The binder covers a surface of an S9 family peptidase from Bacteroidota that consists mostly of loops, with a few strand residues among them. Exposed aromatic rings and prolines lie here beside polar and acidic side chains.

Target sequence: MKKCYSLYFILCSILSFSQESKLREYSYKAPHYCESINLLKDGTFKYYKKTEFLKEEIFGNWQLRNDTILVLDSSPQRSRLVVNESLKRGKKIVFHVKDSQGNPFNYYLYTVYNQKDTIIYKDQFEKTIIKNRPSAFYIISSEGQRSPVYDLKSKKSNFFDIRFERQRTFENEQWKFAGSKIIPLGLDGKYSNYQLK

Starting minibinder, 90 residues: MKKEFTQAEQYSKIIDQAYEAIDEALKKKGLSLKDLEFWEVQVIMEDGTVYDADQPLPPPSEIGERARIKIRFRVKGKIYKLIAPLKPLN

The two are predicted to dock like this:
């Protein structure tokens, strides 16, 4: 924490400075937490968030509705799930789940049977072991990032090496806008109790 | 009115407490934070509800005095779990 606060501030400032046609940058900074959004004159935005565990850069289109609602859409940016199936000794079905950097994280595993029945394995970390082979699965991270659904490809595989490229998406997400400040929406769907200025 | 604690301020205090707990555990093994390869932290409420530190937490007044932090970390290729009381966030 000693030098990280200053580094976070410098990184956010450097990213903002590199933009040529920006309308305005809005930011919030605290120790271990930096969040900003640049609204560009061409109707695009660049969103940046850095915490102790996560760095996000998200691009998309913005528009104002009634000068009070900022609408953000990051299409076609979406989270990506990379799965390698294999057959290993033993009968258990094993899911090894890591992020794109190879680090474990907290996730919920949603297993789908017969394209209808879903069994949820909550609060999993790094590995999930189950008895029955699903037809598909997907992952929701602790931050609320939902992966694509993965349809199992082999009928014999019992080991799934999974990399989840967690990336937040904005799908016509609505933030409060007041000209000098923005009140962002959290992943829980509630407005934050801080402002980007 | 009383100061309202932001999500980012709560997050910052949780990170500080987690680093203190990790550092203390590592020192007992003759290691330091520079040996830390990976870590994460969660908050466990009195009723067992689990939040990641990045998630919006209930207001400090609704966080029970028996709330805890759960830390997972990796040092020299091994993953450890540490649970400690959550100190007040305000």
């Amino acid at each position: 924490m000693k030098k990280c606060y200053s580094l976070y501030f410098i990184l956010c400032s450097i990213l903002s400075f590199s933009q040529e046609s920006k309308l305005r940058e809005y930011s919030y900074k605290a120790p271990h937490y930096c969040e900003s959004i640049n609204l560009l004159k061409d109707g695009t935005f660049k969103y940046y968030k850095k915490t102790e565990f996560l760095k996000e850069e998200i691009f998309g289109n913005w528009q104002l509705r009634n000068d009070t609602i900022l609408v953000l859409d990051s299409s076609p940016q979406r989270s990506r799930l990379v799965v390698n199936e294999s057959l290993k000794r033993g009968k258990k079905i094993v899911f090894h789940v890591k992020d794109s950097q190879g680090n474990p994280f907290n996730y919920y595993l949603y297993t789908v049977y017969n394209q209808k029945d879903t069994i949820i394995y909550k609060d999993q970390f790094e590995k999930t072991i189950i008895k029955n082979r699903p037809s598909a699965f997907y992952i929701i991270s602790s931050e609320g990032q939902r992966s694509p659904v993965y349809d199992l490809k082999s009928k014999k595989s019992n080991f799934f090496d999974i990399r989840f490229e967690r990336q937040r998406t904005f799908e016509n997400e609505q933030w409060k806008f007041a000209g000098s400040k923005i009140i962002p929406l959290g992943l829980d769907g509630k407005y934050s109790n801080y402002q980007l200025k | 009115m009383k100061k309202e604690f932001t999500q980012a301020e709560q997050y910052s205090k949780i990170i500080d407490q987690a680093y203190e707990a990790i550092d203390e555990a590592l020192k007992k093994k003759g290691l330091s934070l520079k040996d830390l390869e990976f870590w994460e932290v969660q908050v466990i409420m009195e009723d067992g509800t689990v939040y990641d530190a990045d998630q919006p937490l209930p207001p400090p007044s609704e966080i029970g005095e028996r709330a805890r932090i759960k830390i997972r970390f990796r040092v020299k290729g091994k993953i450890y779990k540490l649970i400690a009381p959550l100190k007040p966030l305000n």

The binder's first helix and the loop before it lie along target Tyr28, Pro31, His32, Tyr33, Glu52, Asn193 and Tyr194. Its strands face target Phe53, Asn103, Pro104, Phe125 and Ser142. Each mutant is made from, and compared with, the best design so far, called the template. All structures and binding effects are computed estimates that await experimental confirmation.

## Mutant 1: Arg72→Val

When introduced into the starting binder, Arg72→Val is predicted to impair binding. Arg72, in the binder's third strand, rests against target Phe125, which a short, branched valine may be unable to reach. The mutant has no reliably modelled complex to support this explanation, and the template is unchanged.

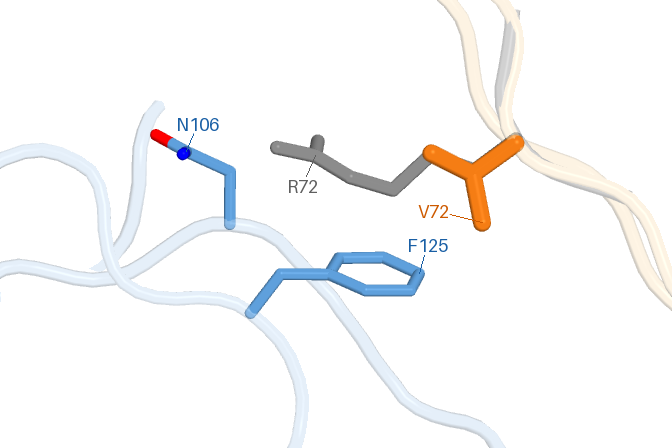
Arg72→Val is overlaid on the template's pose near target Asn106 and Phe125, with the old side chain gray, the new one orange and target residues blue. Throughout, dashed lines are the polar contacts of just the one model drawn; the description keeps to bonds found in a majority of the models.

## Mutant 2: Ala8→Pro

Ala8→Pro yields a binder expected to grip the target far more firmly than the template does. In the first helix, alanine touches target Tyr28 and Tyr33; proline keeps both and adds Tyr194. Its compact ring probably suits this aromatic cluster and may steady the start of the helix. Although binder Phe5 loses a backbone hydrogen bond to target Asn193, this mutant becomes the template.

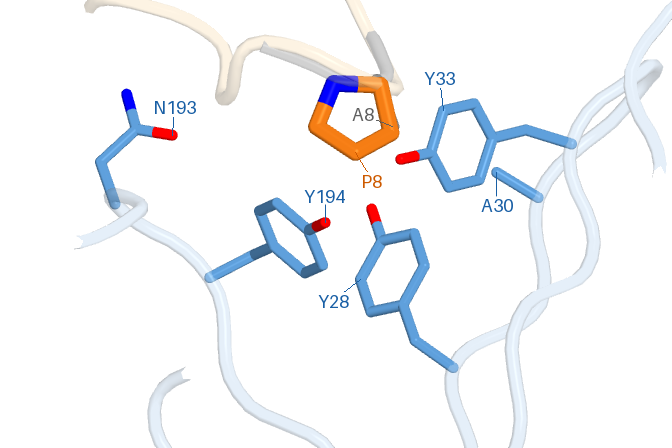
Ala8→Pro is shown with target Tyr28, Tyr33 and Tyr194.

## Mutant 3: Ile15→Tyr/Trp39→Tyr

For Ile15→Tyr/Trp39→Tyr, the computed verdict is a large loss. Binder Ile15, in the first helix, and Trp39, in the first strand, both contact target Glu52 and Phe53, and Ile15 also meets His32. The tyrosines may fit this shared patch poorly, but the mutant cannot be placed with confidence and neither change can be blamed alone. Both are dropped.

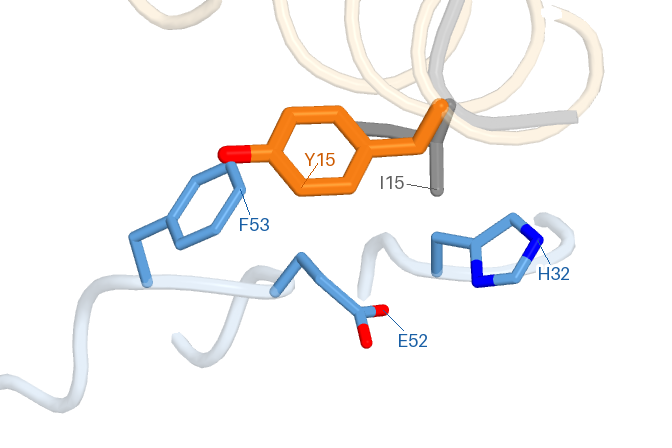
Ile15→Tyr is overlaid on the template's pose beside target His32, Glu52 and Phe53.

## Mutant 4: Pro8→Leu

The Pro8→Leu mutant's engagement with the target is predicted to fade sharply. Leucine touches the same target tyrosines as proline, while nearby binder Tyr11 loses contact with target Thr51. Proline's shape and rigidity therefore seem to matter more than hydrophobic bulk, and Pro8 stays.

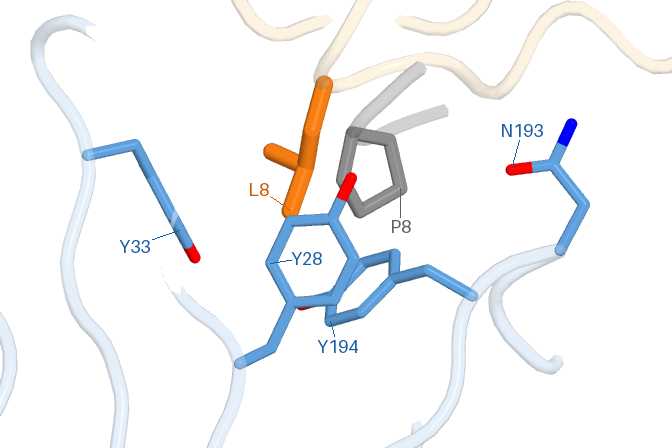
Pro8→Leu is shown with target Tyr28, Tyr33, Asn193 and Tyr194.

## Mutant 5: Ser12→Val

Ser12→Val pushes modelled binding steeply downward. Ser12, in the first helix, sits against target Pro31 and hydrogen-bonds to its backbone. Valine has no hydroxyl and only grazes Pro31, and the hydrogen bond from binder Asp16 to target His32 also disappears. New contacts at binder Gln7 apparently do not compensate, so serine is kept.

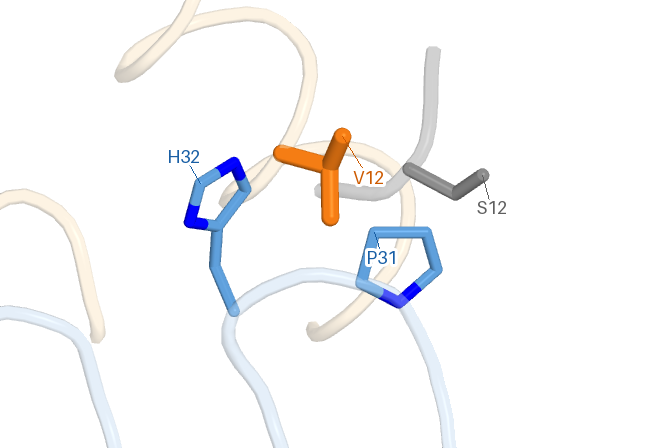
Ser12→Val is shown with target Pro31 and His32.

## Mutant 6: Ser12→Met

Applied to the template, Ser12→Met is predicted to be highly detrimental to binding. Methionine lies against target Ala30 and Pro31 but cannot replace serine's hydrogen bond. Binder Thr6 and Asp16 also lose their bonds to target Tyr28 and His32, respectively. Together with the valine result, this suggests that the position needs a small polar side chain, and Ser12 remains.

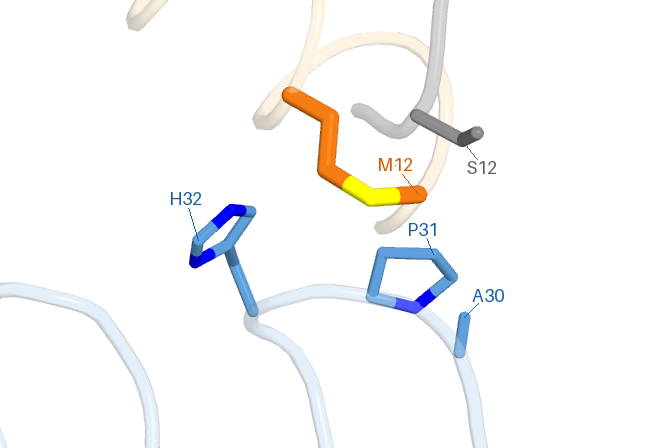
Ser12→Met is shown with target Ala30, Pro31 and His32.

## Mutant 7: Val41→Phe

Introducing Val41→Phe severely impairs predicted binding. Val41, in the first strand, contacts target Phe53, and a phenyl ring may be too large for that space. Crowding is only an inference, because the mutant gives no dependable binding geometry. The template keeps valine.

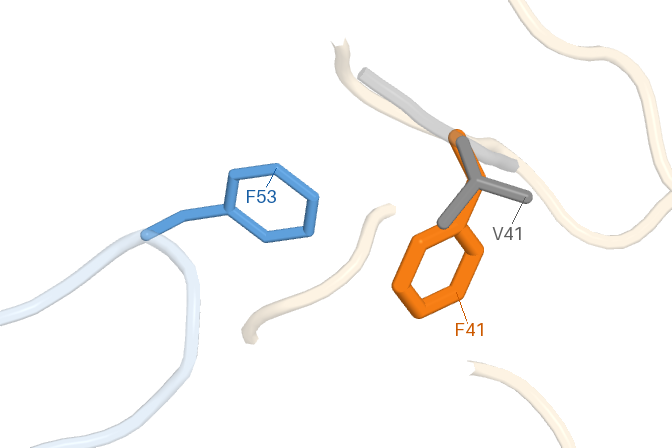
Val41→Phe is overlaid on the template's pose beside target Phe53.

## Mutant 8: Trp39→Met

Trp39→Met yields a binder predicted to hold the target more firmly. Tryptophan contacts target Glu52 and Phe53, whereas methionine touches only Phe53. Packing around that ring shifts, with binder Leu36 and Phe38 replacing Ile15 and Val41, and binder Phe5 regains its backbone bond to target Asn193. A slimmer, flexible side chain may let its neighbours settle more favorably. This mutant becomes the template.

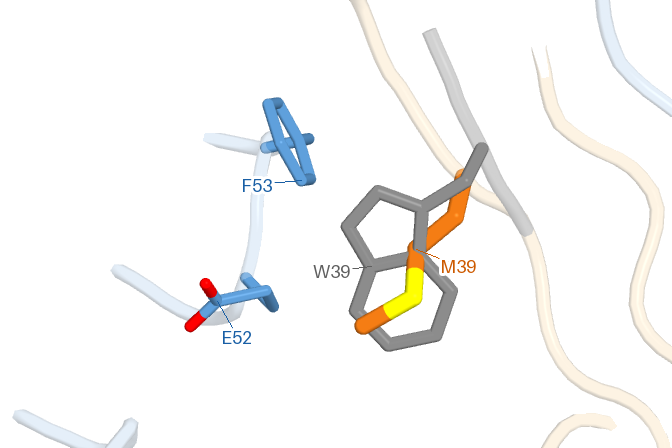
Trp39→Met is shown near target Glu52 and Phe53, with the previous binder overlaid on the new pose.

## Mutant 9: Met39→Phe/Gln55→Leu

For Met39→Phe/Gln55→Leu, the predicted result is a loss. Phenylalanine contacts target Glu52 and Phe53, as tryptophan does, and binder Leu36 leaves Phe53. In a binder loop, Gln55 only brushes target Glu143, while leucine lies against both Glu143 and Leu187. The ring may displace Leu36, or leucine may shield an acidic group from water, but the two effects are not separated. Neither change is kept.

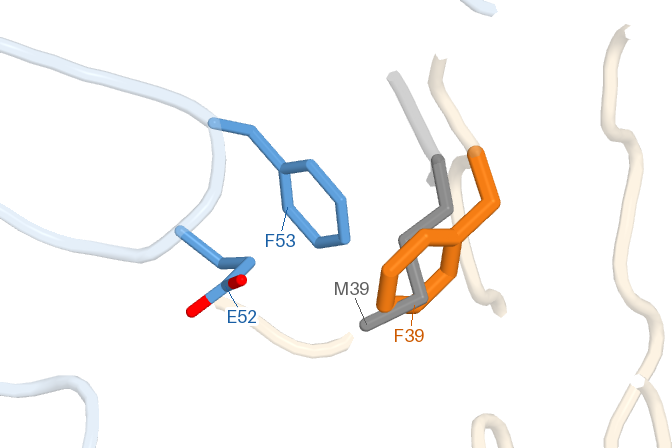
Met39→Phe is shown with target Glu52 and Phe53.

## Mutant 10: Pro8→Leu with Met39 present

With Pro8→Leu in the current template, engagement with the target is again expected to fade sharply. Leucine still meets target Tyr28, Tyr33 and Tyr194. However, binder Thr6 and Tyr11 lose their hydrogen bonds to target Tyr28 and Glu52, respectively, and binder Ser12 no longer rests on target Pro31. In both backgrounds, leucine appears to disturb the seating of the helix, and proline is retained.

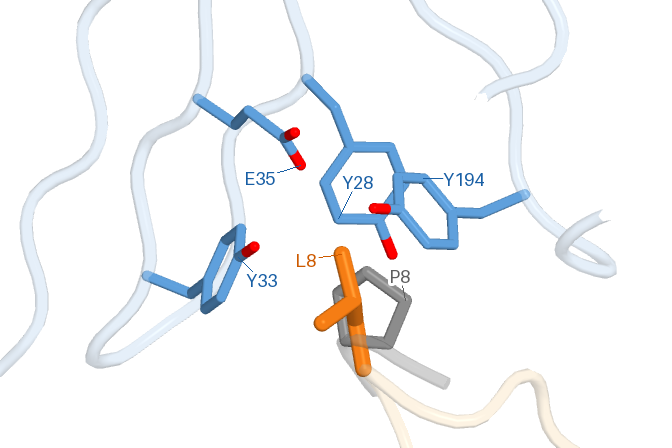
Pro8→Leu is shown with target Tyr28, Tyr33, Glu35 and Tyr194.

## Mutant 11: Leu36→Lys/Gln55→Lys

Leu36→Lys/Gln55→Lys drives computed binding far downward. These binder loop positions adjoin target Phe53 and Glu143, respectively. Lysine could in principle pair with the glutamate, but is probably a poor substitute for leucine against the ring. With two changes and no trustworthy model of the complex, the cause is unresolved, and the template stands.

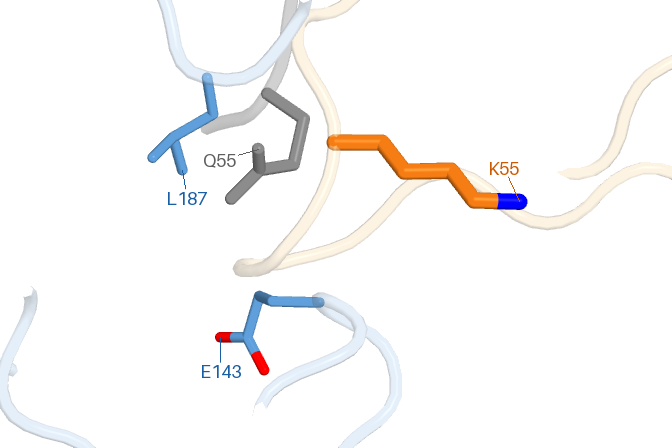
Gln55→Lys is overlaid on the template's pose near target Glu143 and Leu187.

## Mutant 12: Tyr11→Gln

Applied to this binder, Tyr11→Gln is predicted to be very harmful to binding. From the first helix, Tyr11 lies against target His32, Tyr33 and Thr51 and hydrogen-bonds to the backbone of Glu52. Glutamine keeps only a marginal contact with Tyr33, suggesting that a polar group cannot stand in for the ring's breadth and reach. Tyr11 is kept.

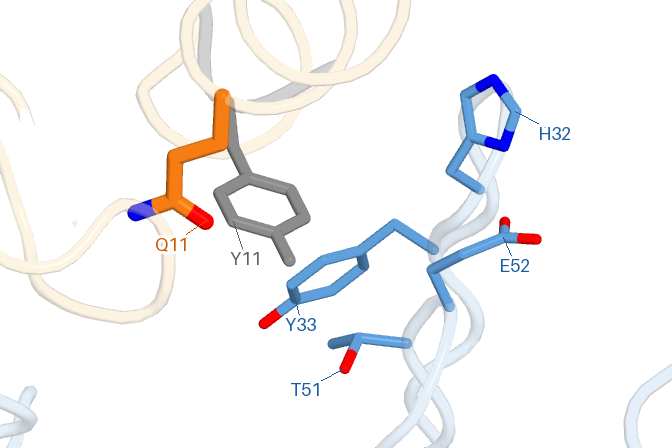
Tyr11→Gln is shown with target His32, Tyr33, Thr51 and Glu52.

## Mutant 13: Arg74→Ala

When introduced into the template, Arg74→Ala impairs modelled binding. In this background, Arg74 of the third strand forms a salt bridge with target Glu126, whereas alanine makes no persistent target contact. Removal of the charge pair is the likely cost, and arginine stays.

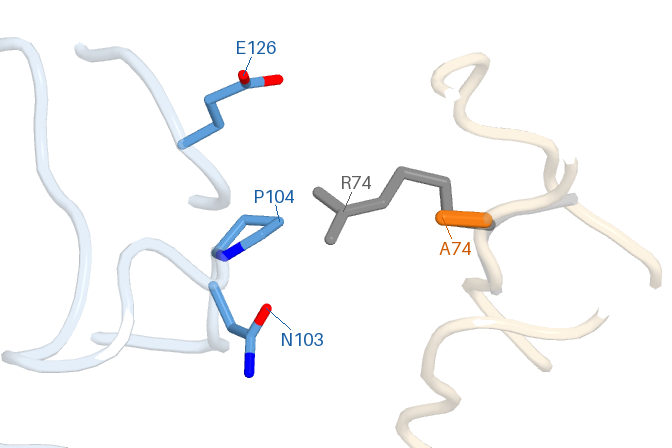
Arg74→Ala is shown with target Asn103, Pro104 and Glu126.

## Mutant 14: Tyr19→Phe

Tyr19→Phe yields a binder expected to grip the target far less firmly. At this first-helix position, either ring contacts target His32 and Glu52, but only tyrosine hydrogen-bonds to Glu52. Because the change removes just the hydroxyl, that bond appears to be an important part of the interface. The template keeps Tyr19.

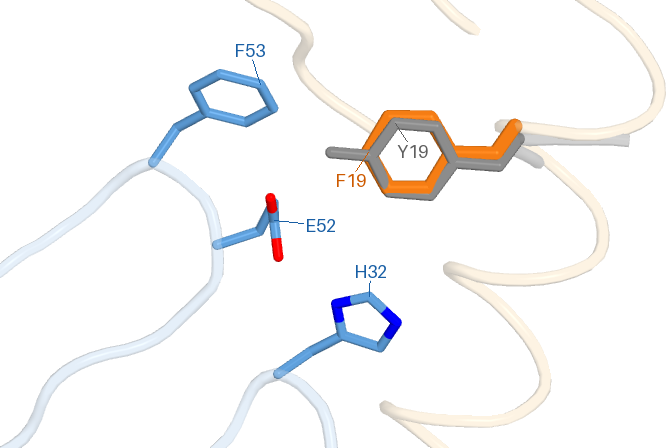
Tyr19→Phe is shown with target His32, Glu52 and Phe53.

## Mutant 15: Leu36→Phe

The computed verdict on Leu36→Phe is a loss. Leucine reaches from its loop to target Phe53, while phenylalanine finds no stable partner. Binder Met39 also leaves Phe53, and binder Phe38 loses target Pro104 and Phe125. Other contacts form, but the larger ring seems to rearrange this region unfavorably, so it is not adopted.

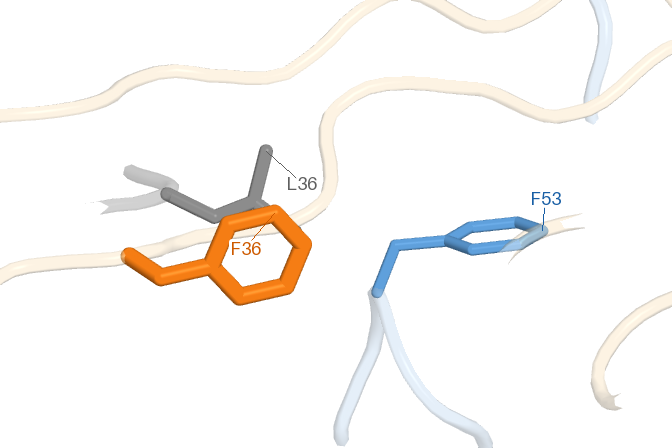
Leu36→Phe is shown with target Phe53.

## Mutant 16: Phe5→Leu/Lys70→Arg

The Phe5→Leu/Lys70→Arg mutant's engagement with the target is predicted to intensify. Position 5, in the binder's opening loop, keeps its backbone hydrogen bond to target Asn193, and position 70, in the third strand, keeps its salt bridge with target Asp123. These contacts do not explain the gain.

Elsewhere, binder Asp54 gains a salt bridge with target Lys49 and binder Ile79 meets target Pro104, while binder Phe38 leaves target Phe53 and binder Arg72 loses a salt bridge with Asp123. This exchange may be favorable overall, though neither change can be credited alone. Both enter the template.

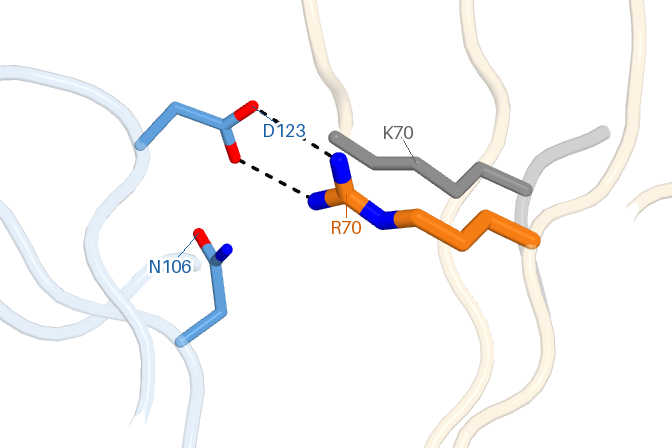
Lys70→Arg is shown with target Asn106 and Asp123.

## Mutant 17: Tyr11→Gln/Asp52→Leu

Tyr11→Gln/Asp52→Leu pushes predicted binding steeply downward. Glutamine touches target Thr51 and bonds to the backbone of His32, but lacks tyrosine's ring contacts with His32 and Tyr33 and its bond to Glu52. In the second strand, binder Asp52 hydrogen-bonds to target Ser142 and lies close to the similarly charged Glu143. Leucine removes that repulsion but hardly reaches either residue, and the bridge from binder Asp54 to target Lys49 is lost. Tyr11→Gln is already damaging alone in mutant 12, so the effect of Asp52→Leu is uncertain. Neither is kept.

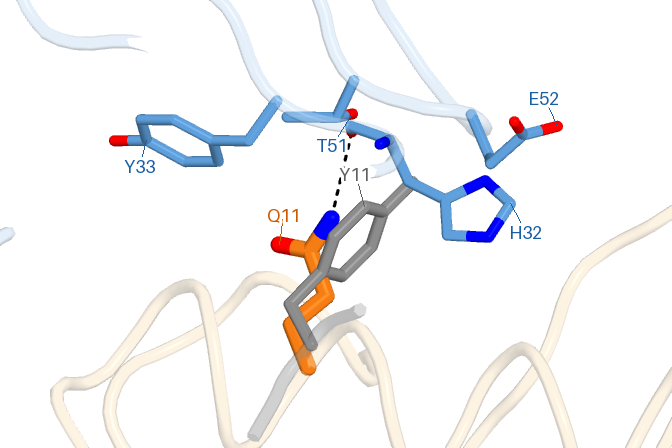
Tyr11→Gln is shown beside target His32, Tyr33, Thr51 and Glu52.

## Overall design and target preferences

Mutant 16 is the best design overall and is predicted to bind far better than the start. It carries Phe5→Leu/Ala8→Pro/Trp39→Met/Lys70→Arg.

Final sequence: MKKELTQPEQYSKIIDQAYEAIDEALKKKGLSLKDLEFMEVQVIMEDGTVYDADQPLPPPSEIGERARIRIRFRVKGKIYKLIAPLKPLN

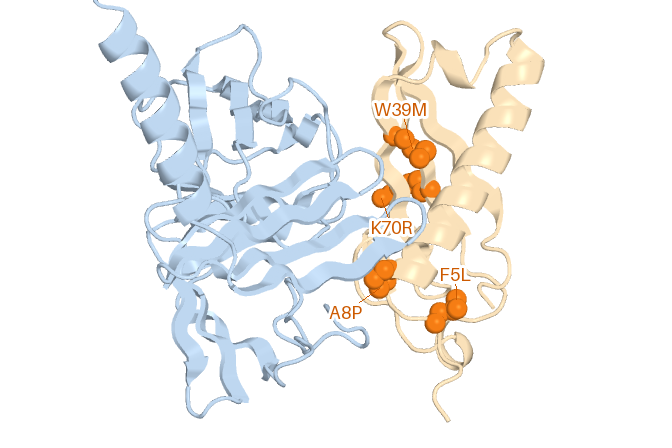
The final complex is shown with the target pale blue, the binder pale orange and the side chains that differ from the start as orange spheres.

The predictions favor a first helix that combines close fit with specific hydrogen bonds. On the binder, this means proline at position 8 against the target's tyrosine cluster, tyrosine at 11 across target His32, Tyr33 and Thr51, serine at 12 bonding to the backbone of target Pro31, and tyrosine at 19 offering its hydroxyl to target Glu52.

Around target Phe53, they favor nonaromatic hydrophobic side chains, namely binder Leu36, Met39 and Val41. Along the third strand, they favor long, basic ones: binder Arg72 against target Phe125, and binder Arg74 within reach of target Asn103 or Glu126. Binder Arg70 pairs with target Asp123, although its advantage over lysine is untested apart from Leu5.

The changes to avoid, on these predictions, are leucine at binder position 8, larger nonpolar residues at 12, phenylalanine at 36 or 41, short replacements for Arg72 or Arg74, and removal of the Tyr11 ring or the Tyr19 hydroxyl. This surface appears to reward side chains of matching size with well-placed polar groups more than added hydrophobic bulk.